User: The target is a KH domain-containing protein from Spiroplasma: MYIKIIEQLIEPILLEDIDQVEIREISKNENEVEVIILAPRAFFKKLIGKNGNIIQALSTLVNLKAEMNNQKVKVTVNELS
The starting binder is a nanobody: QVQLQESGGGLVQAGGSLRLSCAASGSVSSINDVDWDRQAPGKQRELVATIFGNGSTRYADSVKGRFTISRDNAKNTVYLQMNSLKPEDTAVYYCNADIVTRSGRYRSYWGQGTQVTVSS

Here is the predicted structure of the unmutated complex.
């Protein structure tokens, strides 16, 4: 559910490099979901932004949808190994 | 290294108030979303309140109007003000913060929890 939203939001940031990113969704419980963006370390600045301003915006937008489902989404960025 | 430390828990009579703190220390560049969760004995952990990076807040229905989450970015600290406490609020309270580290990573961290006990 939230994978497609995150993918659409990061596509204009990464453009053709989006193919190097993997997005996973893990339900922690009925109301808590983690969405993990797996990316090469080189993309972290684009995804996180200065002082987290990009990742903060992603979290805010996905959580507008999540609130409709009575859920909270945690968005994290991990290194793709 | 990032650490979260909860404080402010304790024993309080029903109708009383407590203020919990969650202080982040270590390699912290900025703090984004912070959740307070709680877990009572024999129950699943539940989300109590969230403060987002932009300052907006969200509460579980069971605590709306009684609990207020707030943040002080200068101190890297998030607070949960708990008023009109009820015995059913008895639980271990955990903070969970999403943090930009000084090394440019974005990770989610948990505190160790603080016990809140509300007596009738």
């Amino acid at each position: 559910m939230y994978i497609k939203i995150i993918e659409q939001l990061i596509e204009p940031i990464l453009l053709e490099d989006i193919d190097q990113v993997e997005i996973r969704e893990i339900s922690k419980n009925e109301n808590e979901v983690e969405v993990i963006i797996l990316a090469p370390r080189a993309f972290f600045k684009k995804l996180i932004g200065k002082n987290g301003n990009i990742i903060q915006a992603l979290s805010t937008l996905v959580n507008l949808k999540a609130e409709m489902n009575n859920q909270k989404v945690k968005v994290t960025v991990n290194e793709l190994s | 290294q990032v650490q979260l430390q909860e404080s402010g828990g304790g024993l309080v009579q029903a109708g009383g108030s407590l203020r919990l703190s969650c202080a982040a220390s270590g390699s912290v560049s900025s703090i984004n979303d912070v959740d307070w969760d709680r877990q009572a004995p024999g129950k699943q952990r539940e989300l109590v309140a969230t403060i987002f990076g932009n300052g907006s807040t969200r509460y579980a229905d069971s605590v709306k109007g009684r609990f207020t989450i707030s943040r002080d970015n200068a101190k890297n600290t998030v607070y949960l003000q708990m008023n009109s406490l009820k015995p059913e609020d008895t639980a271990v309270y955990y903070c969970n913060a999403d943090i930009v580290t000084r090394s440019g990573r974005y990770r989610s961290y948990w505190g160790q929890g603080t016990q809140v006990t509300v007596s009738s």
Where do they meet?

Reply: All structures and binding effects here are computed, not measured. Numbering runs sequentially along each chain, with no antibody scheme. The nanobody covers target helices and a neighbouring strand. Its CDR1 and CDR2 reach the target's Gln56, Ser59, Asn63, Glu67 and Lys72, while CDR3 meets Arg41, Ile48, Ile55 and the strand around Lys74. Each design is compared with the template, the best so far.

User: Say we put Tyr106Val into the binder. Gain, loss, or no real change?

Reply: A large predicted loss, with no reliable pose. In CDR3, Tyr106 rests against the target's Ile48, Ile55, Val75 and Thr76. Valine may be too small to anchor the loop in this particular template.

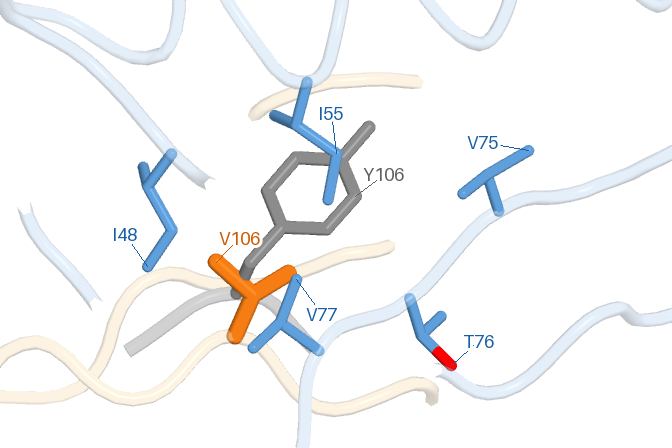
Tyr106Val by target Ile48, Ile55 and Val75, with the old side chain gray, the new orange and the target blue. Dashes in these pictures mark polar contacts in a single prediction; the text goes by what most predictions agree on, which may be fewer bonds.

User: Say whether Val28Ile raises binding.

Reply: It doesn't; predicted binding is about flat. Neither side chain at this CDR1 position keeps contact with the target, so Val28 stays.

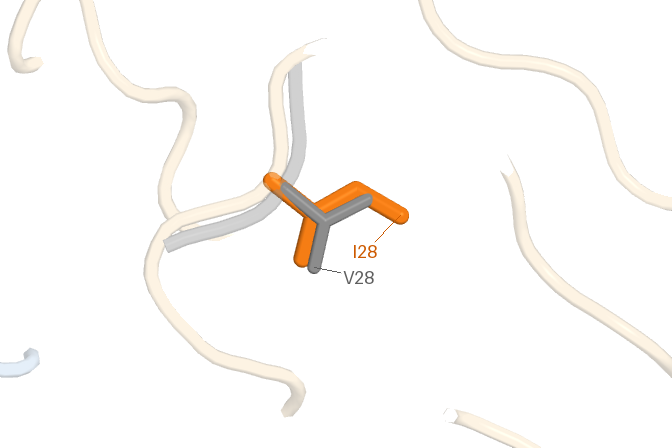
Val28Ile, with no target residue near enough to draw.

User: How do Gly53Thr, Asn96Tyr, Arg105Tyr and Tyr106Ile together affect the bound state?

Reply: It is strongly destabilised in the prediction, and no dependable pose emerges. Gly53 in CDR2 only grazes the target. The other swaps disturb CDR3, where Asn96 meets the target's Lys74, Arg105 pairs with its Glu79 and Tyr106 covers its hydrophobic patch. No swap can be blamed individually.

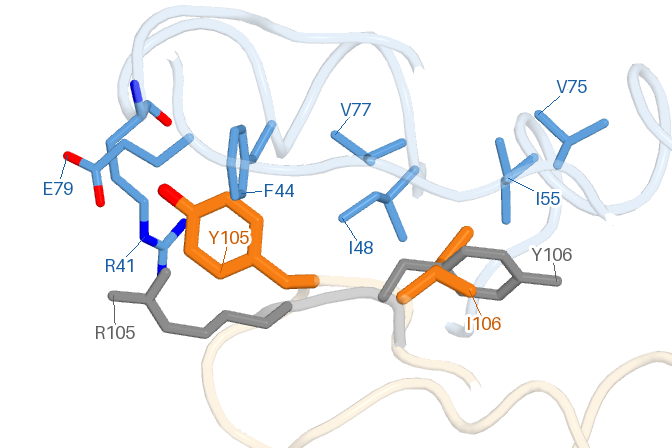
Tyr106Ile and Arg105Tyr laid onto the template's pose, near target Arg41, Ile48 and Glu79.

User: Is the design with Asn32Leu, Asp33Lys, Ser103Arg and Arg105Tyr better, worse, or the same?

Reply: Far worse, as modelled, with no trustworthy placement. In CDR1, Asn32 hydrogen-bonds to the target's Gln56 and Asp33 forms a salt bridge with its Lys72. Lysine at 33 and arginine at 103 would bring positive charge toward the target's Lys72 and Arg41, so repulsion is plausible.

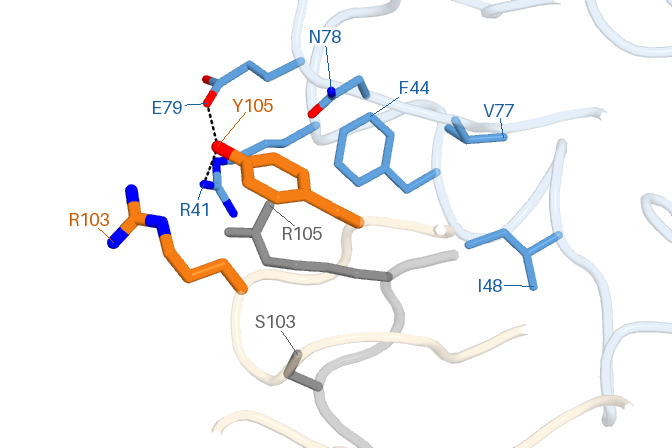
Arg105Tyr and Ser103Arg near target Arg41, Phe44 and Glu79.

User: Suppose we introduce Ser30Asp and Gly104Ser. Gain, loss, or no real change?

Reply: A predicted loss. Position 30 in CDR1 trades a hydrogen bond to the target's Asn51 backbone for one to Gln56. Ser104, like the glycine, only brushes the target's Phe44 and Ile48. These contacts don't clearly explain the drop.

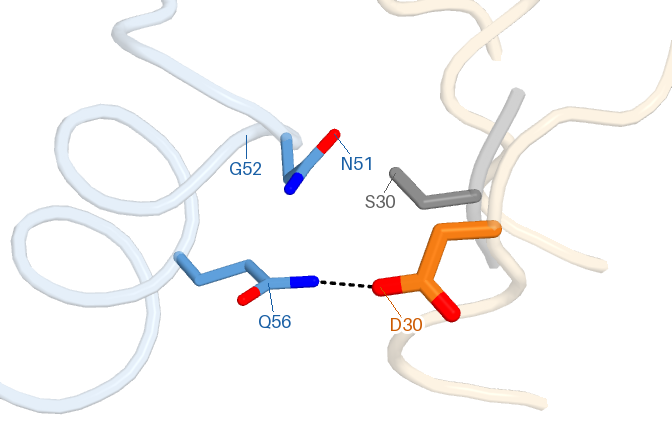
Ser30Asp near target Asn51, Gly52 and Gln56.

User: Does Arg105Tyr alone raise binding?

Reply: It does, in the prediction. Arg105 forms a salt bridge with the target's Glu79 but sits beside the positive Arg41. Tyrosine hydrogen-bonds to Arg41 and lies against both it and Phe44. Relieving repulsion and adding aromatic contact probably outweigh the lost bridge. This becomes the template.

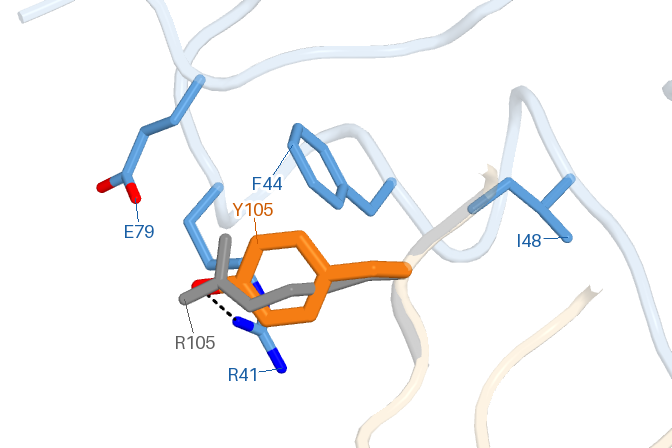
Arg105Tyr among target Arg41, Phe44, Ile48 and Glu79.

User: How would you characterise the impact of Arg58Asn with Tyr106Lys on the bound state?

Reply: It is predicted to be greatly destabilised, leaving the pose uncertain. Asparagine cannot keep the salt bridge from CDR2's Arg58 to the target's Glu67. Lysine would put charge on the hydrophobic patch, where Tyr106 now also bonds backbone to backbone with the target's Val77. Either could be costly.

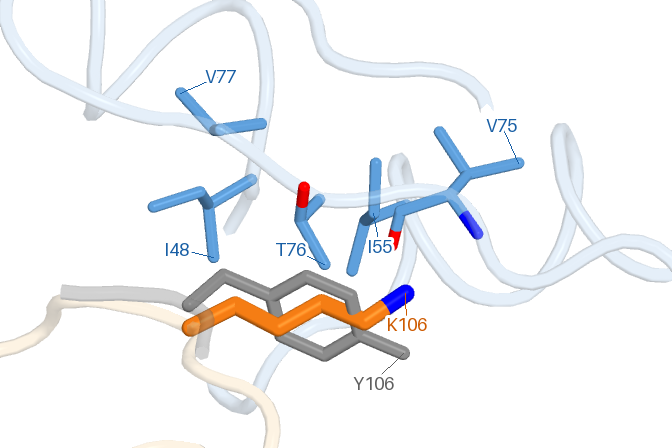
Tyr106Lys laid onto the template's pose, by target Ile48, Ile55 and Val77.

User: Is the combination of Asp33Gln, Thr50Leu, Val100Pro and Gly104Tyr better, worse, or the same?

Reply: Much worse by prediction, without a credible pose. The binder's Asp33 and Thr50 both touch the target's Lys72, and Val100 touches its Ile48. Lost charge pairing, added bulk or a proline-constrained CDR3 could each contribute.

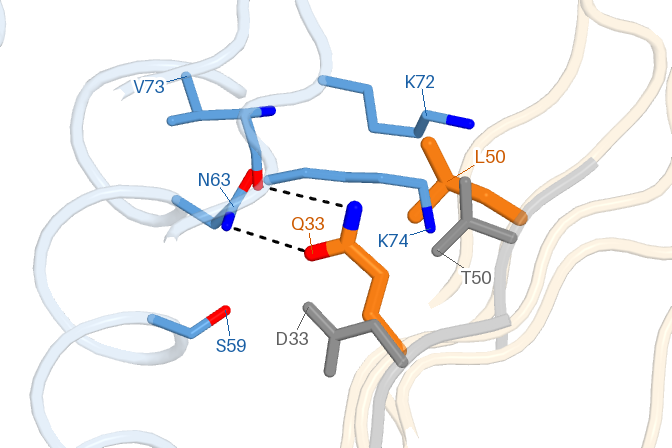
Asp33Gln and Thr50Leu near target Ser59, Asn63 and Lys72.

User: Say we make Phe52Ile and Ala97Asp. Gain, loss, or no real change?

Reply: A heavy predicted loss; the binder finds no convincing position. Its Phe52 lies against the target's Asn63 and Lys72, offering a flat face that isoleucine lacks. Ala97 hardly reaches the target's Lys74, and a charge there might upset the base of CDR3.

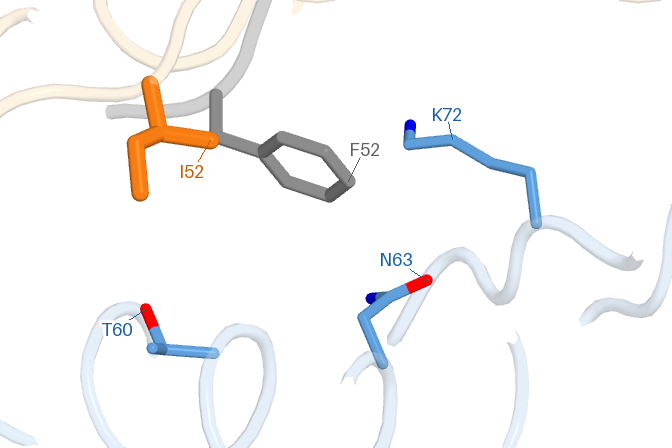
Phe52Ile near target Thr60, Asn63 and Lys72.

User: Say whether Ser103Tyr raises binding.

Reply: It doesn't; computed binding barely moves. This CDR3 residue hydrogen-bonds to the target's Arg41 through its backbone, which tyrosine does equally. The ring adds no contact, and serine stays.

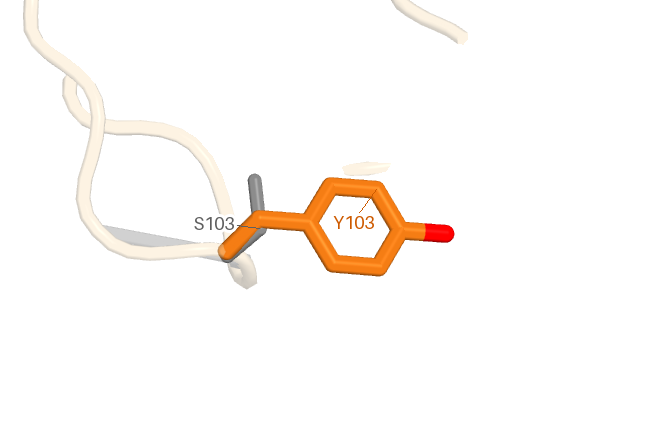
Ser103Tyr, with no target residue close enough to show.

User: What do Ser30Gly and Phe52Tyr do to the bound state?

Reply: They destabilise it, in the model. Tyr52 keeps the ring's contacts and adds a hydrogen bond to the target's Glu67, while Gly30 loses the bond to its Asn51. The binder's Asn96 gains a bond to the target's Lys74, but Asp33 and Asp35 stop packing against Lys72, and framework Leu47 leaves the target's Glu32. The new bonds apparently don't compensate.

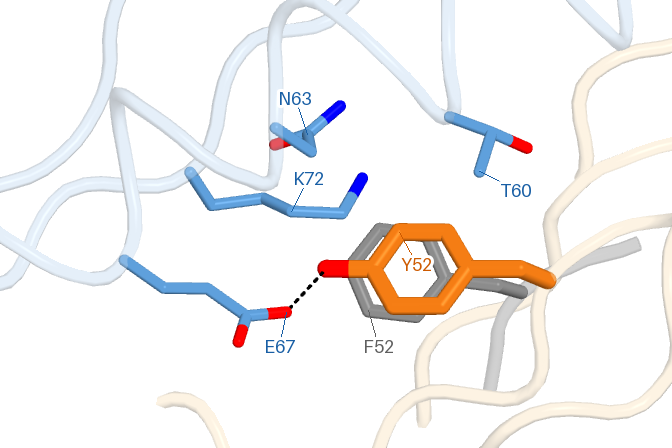
Phe52Tyr near target Asn63, Glu67 and Lys72.

User: With Ser30Ala, Asn32Ala, Asp33Ile and Asp98Val, is the design better, worse, or the same?

Reply: Far worse, by computation, and the pose is unresolved. Nonpolar side chains replace polar ones, including Asp33 and Asp98, which pair with the target's Lys72 and Lys74. That probably suits this charged surface poorly.

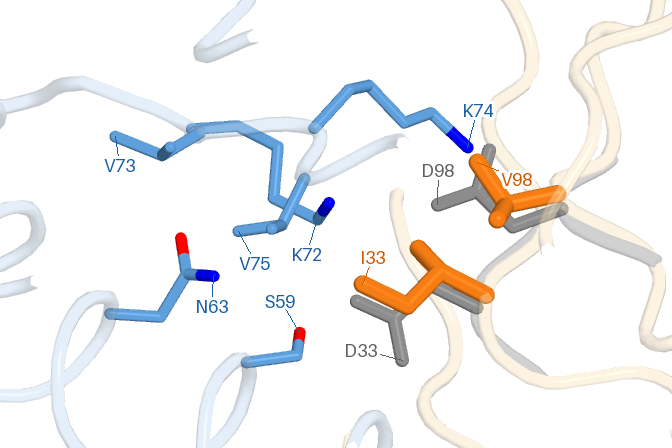
Asp33Ile and Asp98Val laid onto the template's pose, by target Ser59, Lys72 and Lys74.

User: Suppose we combine Ser29Asn, Asp33Tyr, Ser103Ile and Gly104Asn. Gain, loss, or no real change?

Reply: A large modelled loss, with no reliable complex. The binder's Ser29 and Gly104 scarcely meet the target, and Ser103 binds through its backbone. Suspicion falls on losing Asp33's links to the target's Ser59 and Lys72, though that swap isn't isolated.

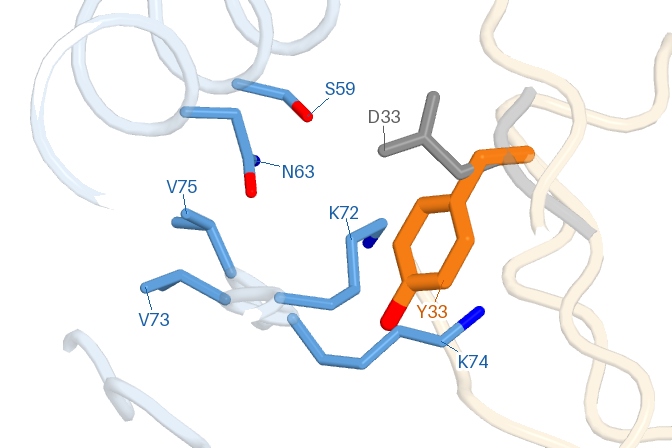
Asp33Tyr laid onto the template's pose, by target Ser59, Lys72 and Lys74.

User: Do Ser103Asp and Tyr106Val together raise binding?

Reply: They do, as predicted, and both enter the template. Asp103 keeps the backbone bond to the target's Arg41, whose charge may favor an acid nearby. Val106 gives up the target's Val75 but retains Ile48, Ile55, Thr76 and the backbone pairing with Val77. The binder's Tyr105 and Arg107 gain contact with the target's Asn78, while Ser30 releases Asn51. Valine alone fares badly in the starting binder, so its effect seems to depend on Tyr105, Asp103 or both.

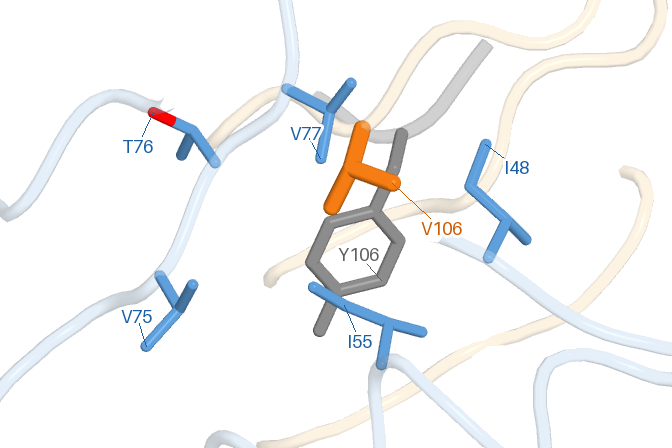
Tyr106Val by target Ile48, Ile55, Thr76 and Val77.

User: How do Asn32Tyr, Asp33Tyr, Gly53His and Asn54Gly affect the bound state?

Reply: It is severely destabilised in the model, with no settled pose. The binder's Asn32 and Gly53 adjoin the target's Gln56, and Asn54 skims its Thr60. The new rings may crowd that helix, and Asp33's salt bridge is again removed.

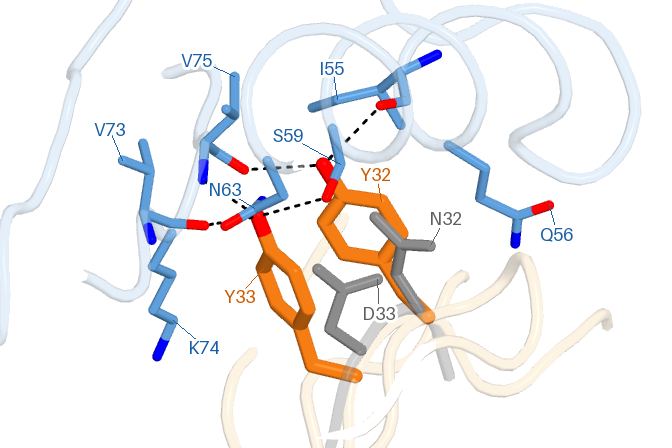
Asp33Tyr and Asn32Tyr near target Gln56, Ser59 and Asn63.

User: Is the Gly53Ser design better, worse, or the same as the template?

Reply: Worse, in the prediction. Serine presses against the target's Gln56, which glycine only grazes, but forms no hydrogen bond. An unpartnered hydroxyl may be costly, though the contacts don't settle it.

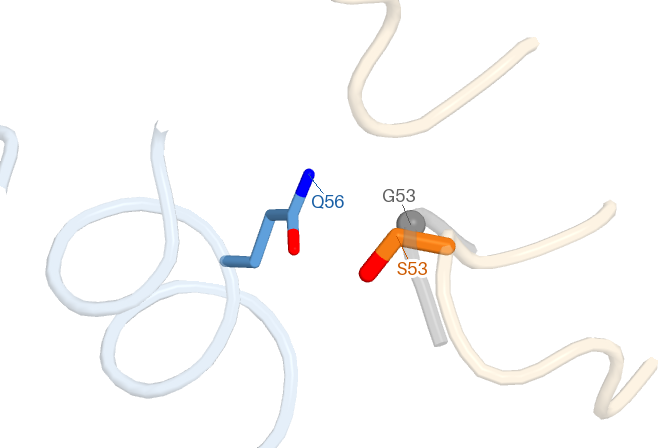
Gly53Ser beside target Gln56.

User: Say we introduce Asn96Pro, Asp103Ser, Tyr105Trp and Ser108Asp. Gain, loss, or no real change?

Reply: A steep predicted loss, with no believable pose. Tryptophan lacks the hydroxyl of Tyr105, which now hydrogen-bonds to the target's Arg41 and Glu79. Proline may distort the start of CDR3 beside the target's Lys74. The effects at 103 and 108 can't be separated from these.

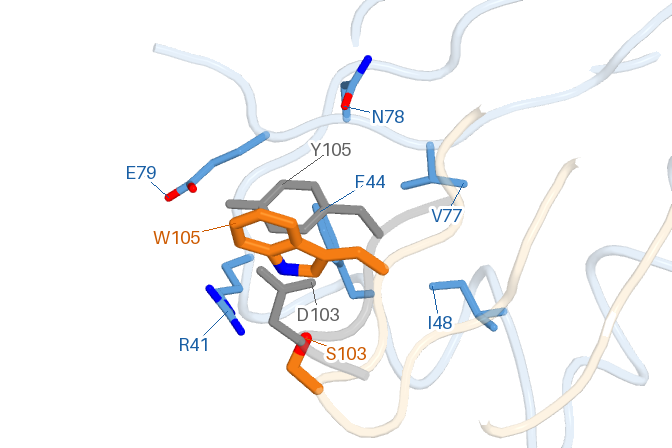
Tyr105Trp and Asp103Ser near target Arg41, Phe44 and Glu79.

User: Say whether Gly53Ser, Asp98Ser, Thr101Asp and Gly104Asp together raise binding.

Reply: They do, by prediction, and all are carried forward. Asp104 forms a salt bridge with the target's Lys45 and nestles against Phe44 and Ile48. Ser98 trades its bridge to the target's Lys74 for a hydrogen bond to the Val75 backbone, while the binder's Asp33 picks up Lys74. Ser53 now hydrogen-bonds to the target's Gln56, as does Asn32. Asp101 has no lasting contact, and Arg107 loses its bond to the target's Asn78. Since Gly53Ser alone is unfavorable, the gain presumably needs the other swaps.

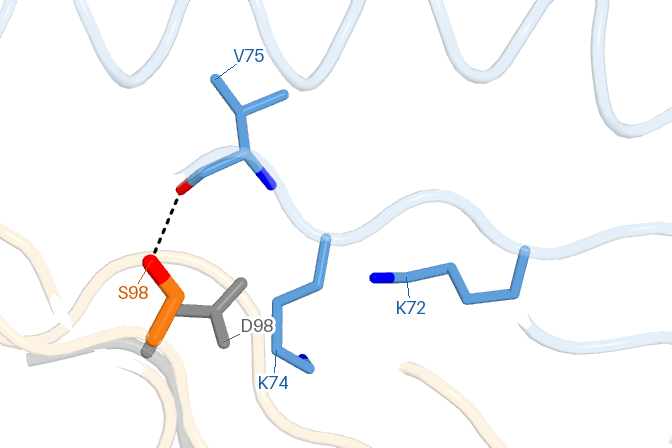
Asp98Ser near target Lys72, Lys74 and Val75.

User: What is the impact of Arg107Lys on the bound state?

Reply: It is essentially unaltered in the model. Both positive side chains merely skim the target's Thr76 and Asn78 from CDR3, so arginine stays.

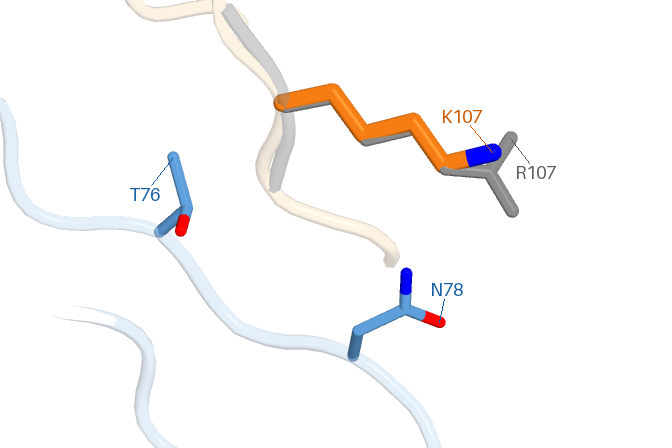
Arg107Lys near target Thr76 and Asn78.

User: Which design is best overall?

Reply: The one carrying Gly53Ser, Asp98Ser, Thr101Asp, Ser103Asp, Gly104Asp, Arg105Tyr and Tyr106Val. It is predicted to bind far better than the start, with a confidently modelled interface.
Its sequence is: QVQLQESGGGLVQAGGSLRLSCAASGSVSSINDVDWDRQAPGKQRELVATIFSNGSTRYADSVKGRFTISRDNAKNTVYLQMNSLKPEDTAVYYCNASIVDRDDYVRSYWGQGTQVTVSS

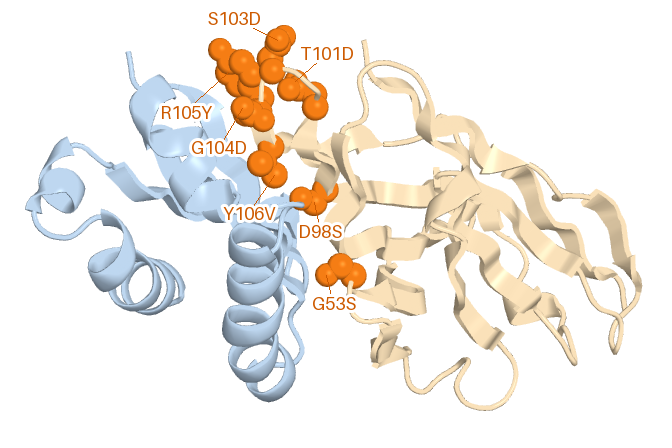
The whole final complex, with the target pale blue, the binder pale orange and changed side chains as orange spheres.

User: What does this target want from a binder?

Reply: The predictions favor acids facing its lysines: the binder's Asp33 and Asp35 at Lys72 and Lys74, and Asp104 at Lys45. They favor tyrosine over arginine at 105, by the target's Arg41 and Phe44, the only gain traced to a single swap.

Binder positions 100 and 106 supply hydrophobic contact with the target's Ile48, and 106 also covers Ile55 and pairs with the Val77 backbone. Valine serves at 106 with Tyr105 and Asp103 present. Small polar residues at 32, 53 and 98 reach the target's Gln56 and Val75 backbone, though Ser53 is favored only in combination. The binder's Phe52 and Arg58 hold the region around the target's Asn63 and Glu67.

The predictions argue against positive charge near the target's basic residues, charge on its hydrophobic patch, and prolines or crowding rings at the interface. Every design replacing Asp33 is also predicted to fare much worse. Most of these warnings come from combined swaps, so they remain inferences.